A binder at this site has to match a helical surface on which acidic, basic and nonpolar side chains lie close together, so it must cover the greasy patches without leaving nearby charges unpaired. The target is the crAss001_48 related protein from Streptococcus equi, possibly one domain of it, and the binder is a nanobody.

Target sequence: MMFKKRIKDGKNHAIITGGAGYKTEDNKMKPHQKRFVEEYRQLTQRLSKLDKMLKKYAQGTLGFEPDCPIRLLQEQRRVMSEYVDILEARAKFEGVDLE

Starting nanobody: QVQLQESGGGLVQPGGSLRLSCSASGSTFLIRSTGWYRQALGKQRELVANILSPGSTYYIDSVKGRFTISRDNAKNMVYLQMNSLKPEDTAVYFCNAIARLSPYSVERADYWGQGTQVTVSS

Predicted complex (target, then binder):
């Protein structure tokens, strides 16, 4: 069976699971599912910004000094990353397509 | 960049046990979650169990109490211990991993193994 590799188009698909018990045949999402997907999208965008800042800091190319200890920002990244992991797991169990 | 290999499938009688193994190689430090899915003949692939990077585990209702997902980080192995097997557990079982593209990227890819057949029949 195949190894799947994500393409570098930036919007590669999230996991599509067989747990689609909440989706109807006409593929309508319920209001709470739409809010869930939007929450996921916003969180990943904010995490991406934090990741980029931390990468520049580590490389010595950040054009300013952060206002708080860098270790605290690294902890924020860790917590946000775990939250993303939880949302993705929930999507698998709830049959929500995260795109 | 992540390769997955399942093993441990086979034929077993109802009430029996099997342990599935998933060996991960490549950029395994980027893995955020690993899971087991199954696909019975003529059916859609369904999630069975999931283990997240910190170690928390989650199961669908039909396998709770019978199946246990576990991980050995030193060996890059994830296991599915399947006890009290029933004919309805018959399926091809797939290992799946979600991994980041880099340490500073939110972009993720999913990787799949080839599948291993589990058959529960008298």
């Amino acid at each position: 069976m195949m190894f799947k590799k994500r393409i570098k188009d930036g919007k590669n698909h999230a996991i599509i699971t067989g747990g689609a018990g909440y989706k109807t045949e006409d593929n309508k999402m319920k209001p709470h599912q739409k809010r869930f997907v939007e929450e996921y999208r916003q969180l990943t965008q904010r995490l991406s910004k934090l990741d980029k800042m931390l990468k520049k800091y580590a490389q010595g190319t950040l054009g300013f000094e952060p206002d708080c200890p860098i270790r605290l920002l690294q902890e924020q990244r860790r917590v946000m990353s775990e939250y993303v992991d939880i949302l993705e797991a929930r999507a698998k169990f709830e049959g929500v397509d995260l795109e | 960049q992540v390769q997955l290999q399942e093993s441990g499938g086979g034929l077993v009688q109802p009430g029996g046990s099997l342990r599935l193994s998933c060996s991960a190689s490549g950029s395994t430090f980027l893995i955020r979650s690993t899971g087991w899915y199954r696909q019975a003949l003529g059916k859609q692939r369904e999630l069975v169990a999931n283990i997240l990077s910190p170690g928390s585990t989650y199961y669908i209702d039909s396998v709770k109490g019978r199946f246990t997902i576990s991980r050995d980080n030193a060996k890059n192995m994830v296991y599915l211990q399947m006890n009290s097997l029933k004919p309805e557990d018959t399926a091809v079982y797939f290992c799946n991993a979600i991994a980041r593209l880099s340490p500073y990227s939110v972009e993720r890819a999913d990787y799949w193994g080839q599948g291993t057949q589990v058959t529960v029949s008298s």

All structures and effects on binding are plausible computed estimates, not measurements. Numbering is sequential along each chain, with no antibody scheme. Every mutation is made in the binder, on the best design so far.

## Design 1: positions 100 and 105

Mutating arginine 100 to tryptophan and serine 105 to tyrosine, both in CDR3, is predicted to impair binding. Arg100 has no stable partner beforehand, and Ser105 only grazes target Asp51. The mutant cannot be placed reliably, so contacts offer no explanation, although two large rings may be hard to accommodate.

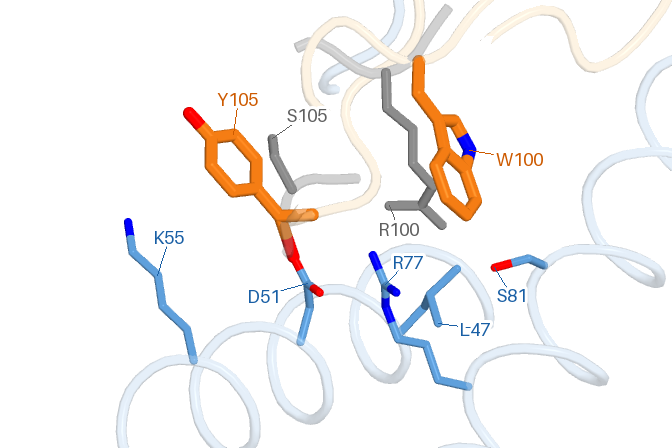
Arginine 100 to tryptophan and serine 105 to tyrosine, with old side chains gray, new ones orange, and target residues including Asp51, Arg77 and Ser81 blue. The close-ups each come from a single predicted structure, whose polar contacts are dashed; only those that persist from model to model count as bonds in the text.

## Design 2: positions 32 and 104

Arginine 32 to tyrosine in CDR1, with tyrosine 104 to tryptophan in CDR3, gives a far poorer predicted binder. Originally, Arg32 lies against target Asp85 in a salt bridge, and Tyr104 rests on target Lys55. No dependable binding mode remains. Losing the charge pair is a plausible cause, but the bulkier tryptophan may contribute.

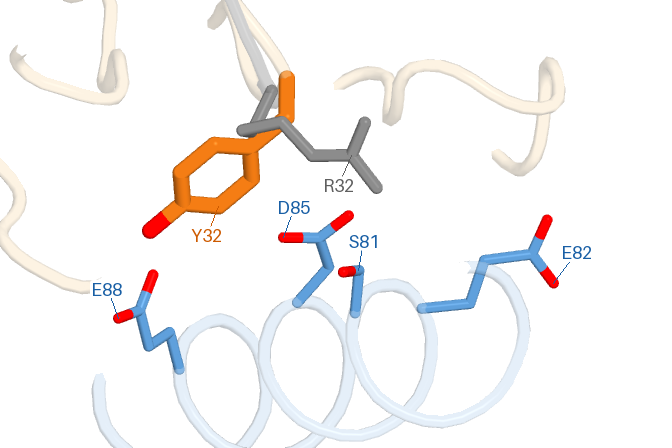
Arginine 32 to tyrosine, overlaid on the earlier pose, near target Glu82, Asp85 and Glu88.

## Design 3: positions 101 and 104

Predicted binding is essentially unchanged by leucine 101 to tyrosine and tyrosine 104 to threonine in CDR3. Neither residue at 101 engages the target steadily. As the binder shifts, position 104 trades packing against target Lys55 for a backbone hydrogen bond to it, which may offset the lost ring. Neither mutation is kept.

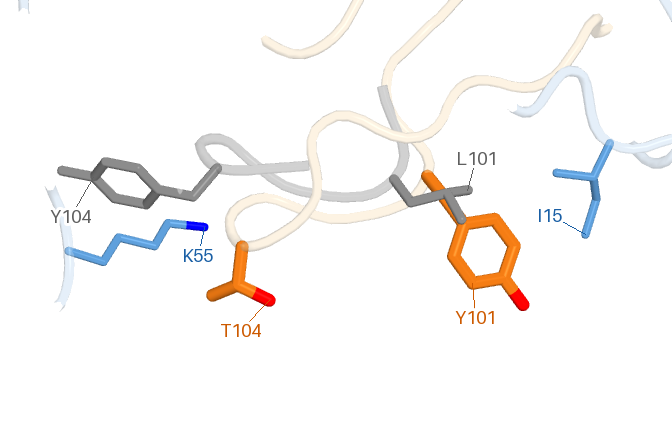
Tyrosine 104 to threonine and leucine 101 to tyrosine near target Ile15 and Lys55, with the old binder overlaid on the new pose.

## Design 4: positions 32 and 108

With arginine 32 to alanine in CDR1 and arginine 108 to glutamine in CDR3, predicted affinity is much lower. Both arginines pair with target Asp85, and Arg108 also bridges to target Glu88 and lies against Val84. The neutral replacements yield no trustworthy complex, suggesting that this acidic patch needs positive partners.

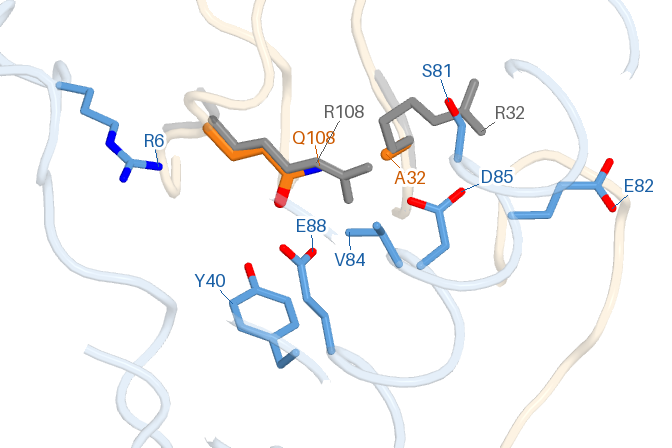
Arginine 108 to glutamine and arginine 32 to alanine, overlaid on the earlier pose, near target Val84, Asp85 and Glu88.

## Design 5: positions 108 and 109

The CDR3 mutations arginine 108 to isoleucine and alanine 109 to lysine are expected to hurt greatly. Isoleucine cannot reproduce the salt bridges to target Asp85 and Glu88, and the binder's placement becomes uncertain. A positive charge next door, where Ala109 has no lasting contact, apparently does not compensate.

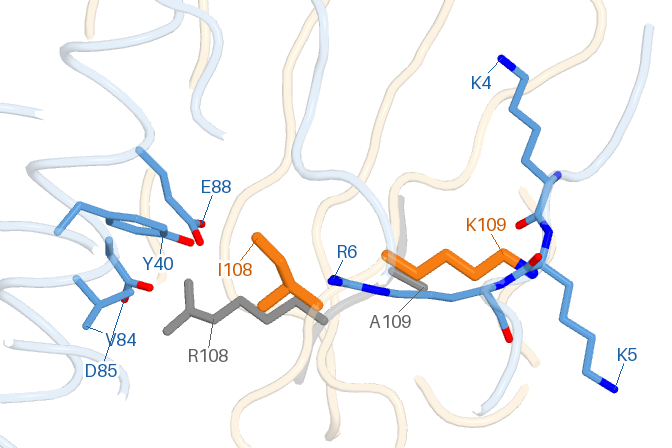
Arginine 108 to isoleucine and alanine 109 to lysine, overlaid on the earlier pose, near target Arg6, Asp85 and Glu88.

## Design 6: position 32

Arginine 32 to glutamate, alone in CDR1, makes predicted binding far weaker. The salt bridge partner of target Asp85 becomes a like charge, and no reliable pose emerges. Lost attraction, probably compounded by repulsion, would account for this.

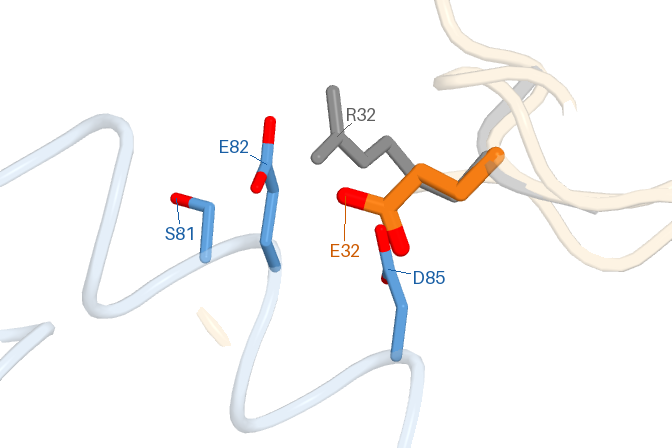
Arginine 32 to glutamate, overlaid on the earlier pose, near target Ser81, Glu82 and Asp85.

## Design 7: position 59

Tyrosine 59 to asparagine in CDR2 leaves predicted affinity about level. Either side chain only brushes target Phe93, consistent with a peripheral position. The binder shifts and its Trp112 meets target Asn12, without evident benefit. The starting nanobody remains the best design so far.

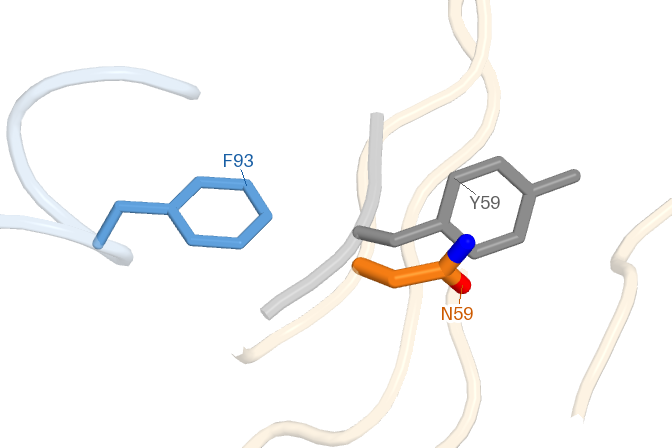
Tyrosine 59 to asparagine beside target Phe93.

## Design 8: positions 100 and 106

Arginine 100 to glycine and valine 106 to leucine in CDR3 give a comparable predicted binder. Position 100 lacks a steady partner either way. The longer leucine keeps valine's contacts with target Leu47 and Ser48 and reaches Asp51, while a shift brings binder Asn50 against target Phe93. The added contacts bring no net gain, and the mutations are dropped.

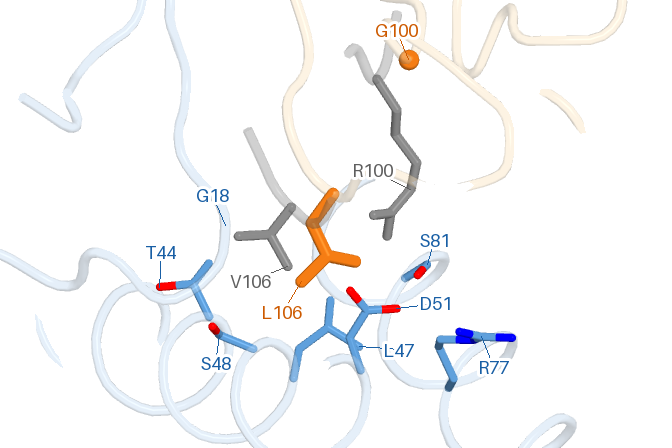
Valine 106 to leucine and arginine 100 to glycine near target Leu47, Ser48, Asp51 and Arg77.

## Design 9: positions 98 and 110

Mutating isoleucine 98 to asparagine and aspartate 110 to glutamate in CDR3 is predicted to improve binding. Ile98 skims target Glu88 and Lys92, whereas Asn98 skims only Lys92, and position 110 loses a marginal contact with target Lys4. In the shifted pose, binder Asn50 meets target Phe93 and binder Arg108 leaves target Val84. A polar residue at 98 may suit its charged surroundings, but the contacts do not clearly explain the gain. Both mutations carry forward.

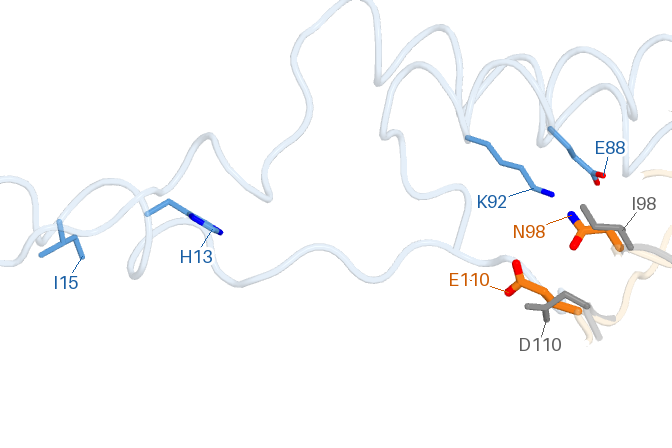
Isoleucine 98 to asparagine and aspartate 110 to glutamate near target His13, Glu88 and Lys92.

## Design 10: position 108

Predicted affinity is higher with arginine 108 to lysine in CDR3. In the best design so far, Arg108 pairs only with target Glu88, whereas lysine bridges to both Asp85 and Glu88. Its compact charged tip may fit better between the carboxylates. The accompanying shift costs a hydrogen bond from binder Asn96 to target Lys92. Lys108 is kept.

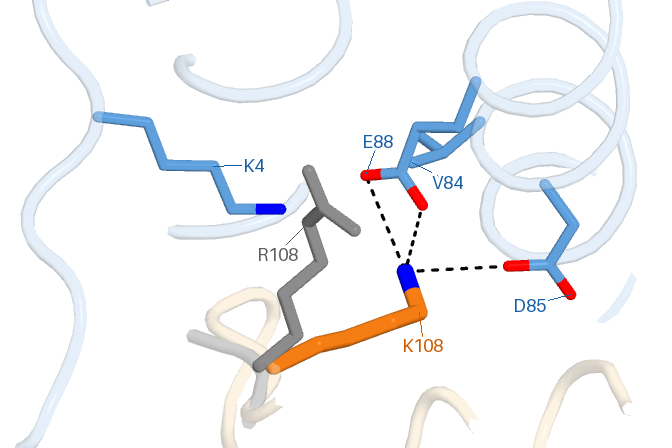
Arginine 108 to lysine near target Val84, Asp85 and Glu88, with the old binder overlaid on the new pose.

## Design 11: positions 108 and 110

Reverting lysine 108 to arginine and glutamate 110 to aspartate produces a poorer predicted binder. Arg108 lies against target Val84 and Glu88 but bridges only to Asp85, while Asp110 gains salt bridges to target Arg6 and Lys92. The pose moves, restoring the binder's Asn96 hydrogen bond but separating its Pro54, Arg100 and Tyr104 from target Glu82, Ser81 and Leu54, respectively. The losses may outweigh the new charge pairs.

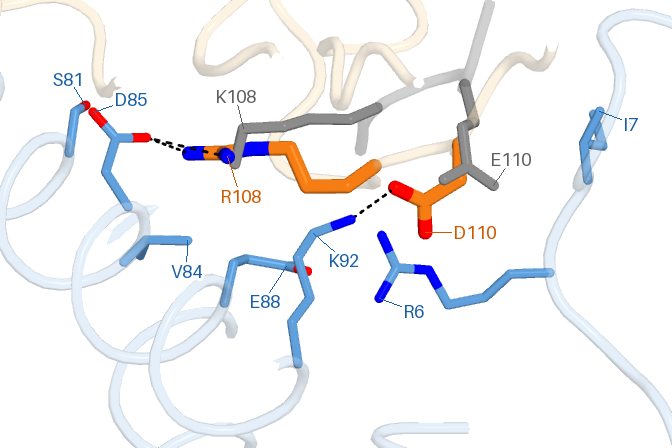
Lysine 108 to arginine and glutamate 110 to aspartate near target Arg6, Asp85, Glu88 and Lys92.

## Design 12: positions 33 and 58

Serine 33 to alanine in CDR1 and tyrosine 58 to asparagine in CDR2 are together expected to help. Position 33 loses a faint contact with target Lys92, and the smaller Asn58 still rests on target Phe93. As the binder resettles, its Arg32 hydrogen bonds to target Ser81 and its Leu52 reaches target Ala89.

Binder Arg100 also leaves the like-charged target Arg77 and pairs with Asp85. Exchanging repulsion for attraction may explain the gain, despite lost hydrogen bonds from binder Arg100 and Pro103 to target Ser81 and Arg77. Both mutations are retained.

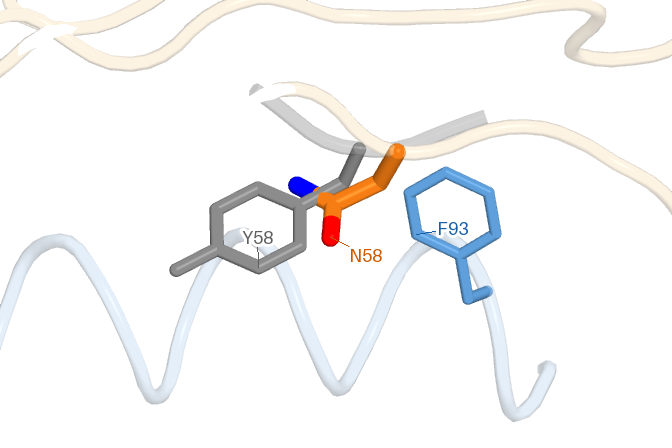
Tyrosine 58 to asparagine beside target Phe93.

## Design 13: positions 54 and 102

Proline 54 to glycine in CDR2, with serine 102 to alanine in CDR3, makes predicted binding stronger. Pro54 grazes target Glu82, but neither new residue holds a steady contact. Binder Tyr104 gains target Asp51 and loses Arg78, and binder Arg32 gives up its hydrogen bond to target Ser81. The benefit may come indirectly from loop conformation, as the contacts leave it unexplained. Both mutations carry forward.

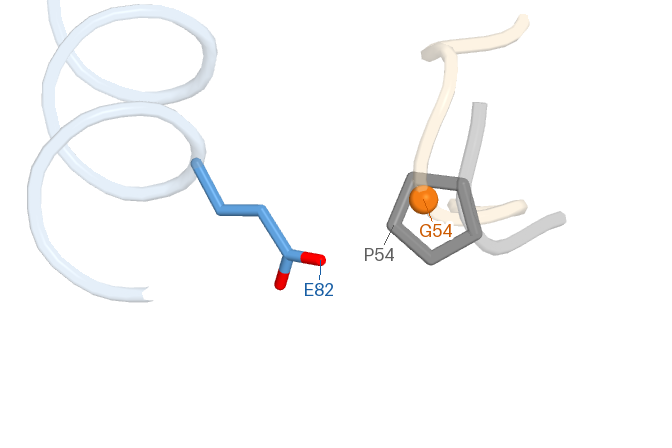
Proline 54 to glycine beside target Glu82.

## Design 14: positions 100 and 106

Arginine 100 to asparagine and valine 106 to threonine in CDR3 are predicted to impair binding severely. Arg100 by now bridges target Asp85 and Glu88, whereas asparagine merely brushes target Arg77. Position 106 moves from target Thr44 to Leu47, and despite new contacts elsewhere, binder Asn50 and Ile60 leave target Phe93. Removing Arg100 is tolerated in design 8, where it has no partner, so its acquired salt bridges probably matter, although threonine may share the blame.

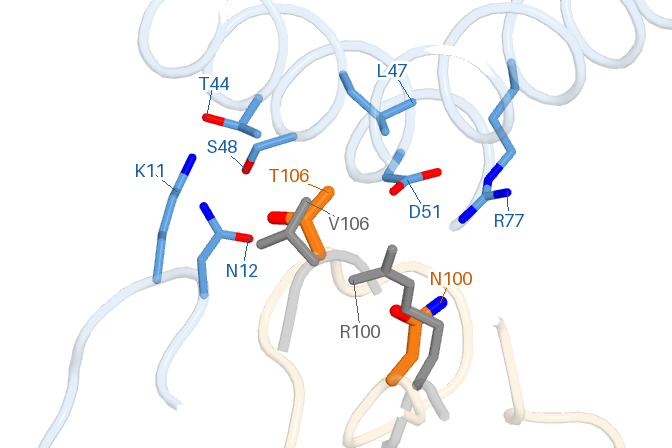
Valine 106 to threonine and arginine 100 to asparagine near target Thr44, Leu47 and Arg77.

## Design 15: positions 29 and 105

Predicted affinity holds about steady with phenylalanine 29 to serine in CDR1 and serine 105 to valine in CDR3. Position 29 stays unengaged and Val105 only skims target Asp51, so both appear peripheral. Binder Lys108 adds packing against target Glu88. Neither mutation is adopted.

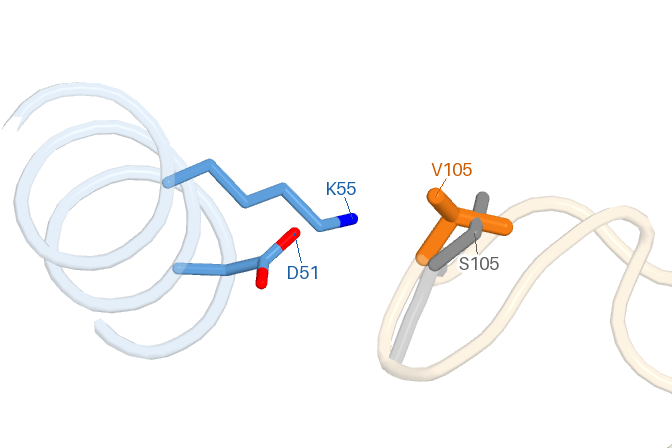
Serine 105 to valine near target Asp51 and Lys55, with the old binder overlaid on the new pose.

## Design 16: positions 104 and 110

With tyrosine 104 to phenylalanine and glutamate 110 to aspartate in CDR3, predicted binding is weaker. Without its hydroxyl, the ring keeps target Asp51 but exchanges Arg77 and Ser81 for Leu54 and Lys55. Glu110 at this stage pairs with target Lys92, while the shorter aspartate only grazes target Ile7. Either the displaced ring or the lost salt bridge could be responsible.

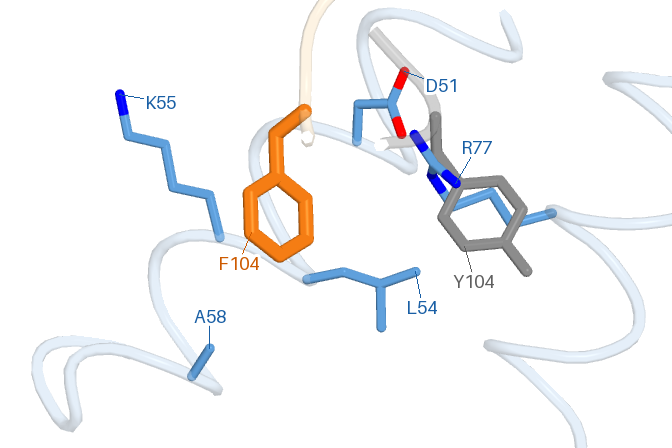
Tyrosine 104 to phenylalanine near target Asp51, Leu54, Lys55 and Arg77, with the old binder overlaid on the new pose.

## Design 17: position 32

On its own, arginine 32 to tyrosine in CDR1 gives a much poorer predicted binder. A neutral ring cannot keep the salt bridge to target Asp85, and the complex has no reliable arrangement. Binder Arg100 and Lys108 apparently cannot cover for the missing arginine.

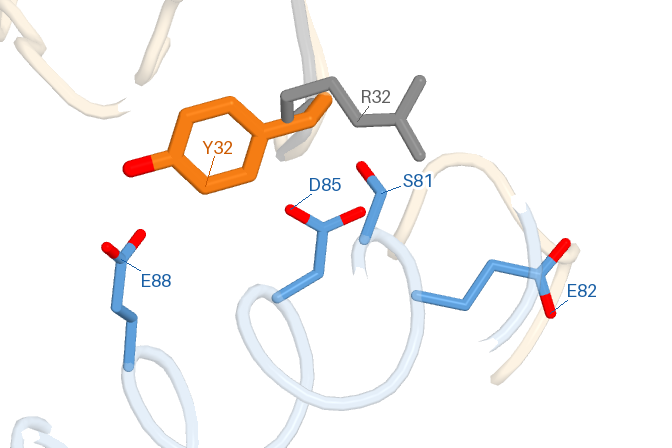
Arginine 32 to tyrosine, overlaid on the earlier pose, near target Ser81, Asp85 and Glu88.

## What the predictions favor

Design 13 is the best overall and a far better predicted binder than the start. It carries serine 33 to alanine, proline 54 to glycine, tyrosine 58 to asparagine, isoleucine 98 to asparagine, serine 102 to alanine, arginine 108 to lysine and aspartate 110 to glutamate.

Final sequence: QVQLQESGGGLVQPGGSLRLSCSASGSTFLIRATGWYRQALGKQRELVANILSGGSTNYIDSVKGRFTISRDNAKNMVYLQMNSLKPEDTAVYFCNANARLAPYSVEKAEYWGQGTQVTVSS

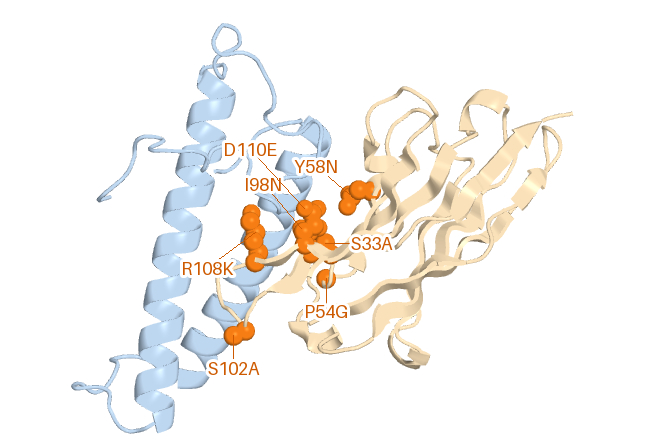
The final complex, with the target pale blue, the binder pale orange, and side chains that differ from the start as orange spheres.

Above all, the predictions favor positive side chains facing target Asp85 and Glu88. Binder Arg32 pairs with Asp85, Arg100 with both, and Lys108 with Glu88 while hydrogen bonding to target Tyr40. Binder Glu110 supplies the opposite charge for target Lys92.

Packing surrounds these charges. The binder's nonpolar framework residues Leu47 and Ile60 join its Asn50 and Asn58 around target Phe93, and its Leu52 covers target Ile86 and Ala89. In CDR3, Tyr104 lies against target Asp51, Arg77 and Ser81, Val106 meets target Thr44, and the Pro103 backbone hydrogen bonds to target Lys55. Smaller residues at binder positions 33, 54, 58 and 102 and a polar one at 98 are favored, though only as parts of paired mutations.

The predictions argue against neutral or acidic residues at binder position 32 and, on the evidence of paired mutations, against neutralizing 108 or an engaged Arg100, or shortening Glu110. Extra contacts at the rim are not expected to help by themselves.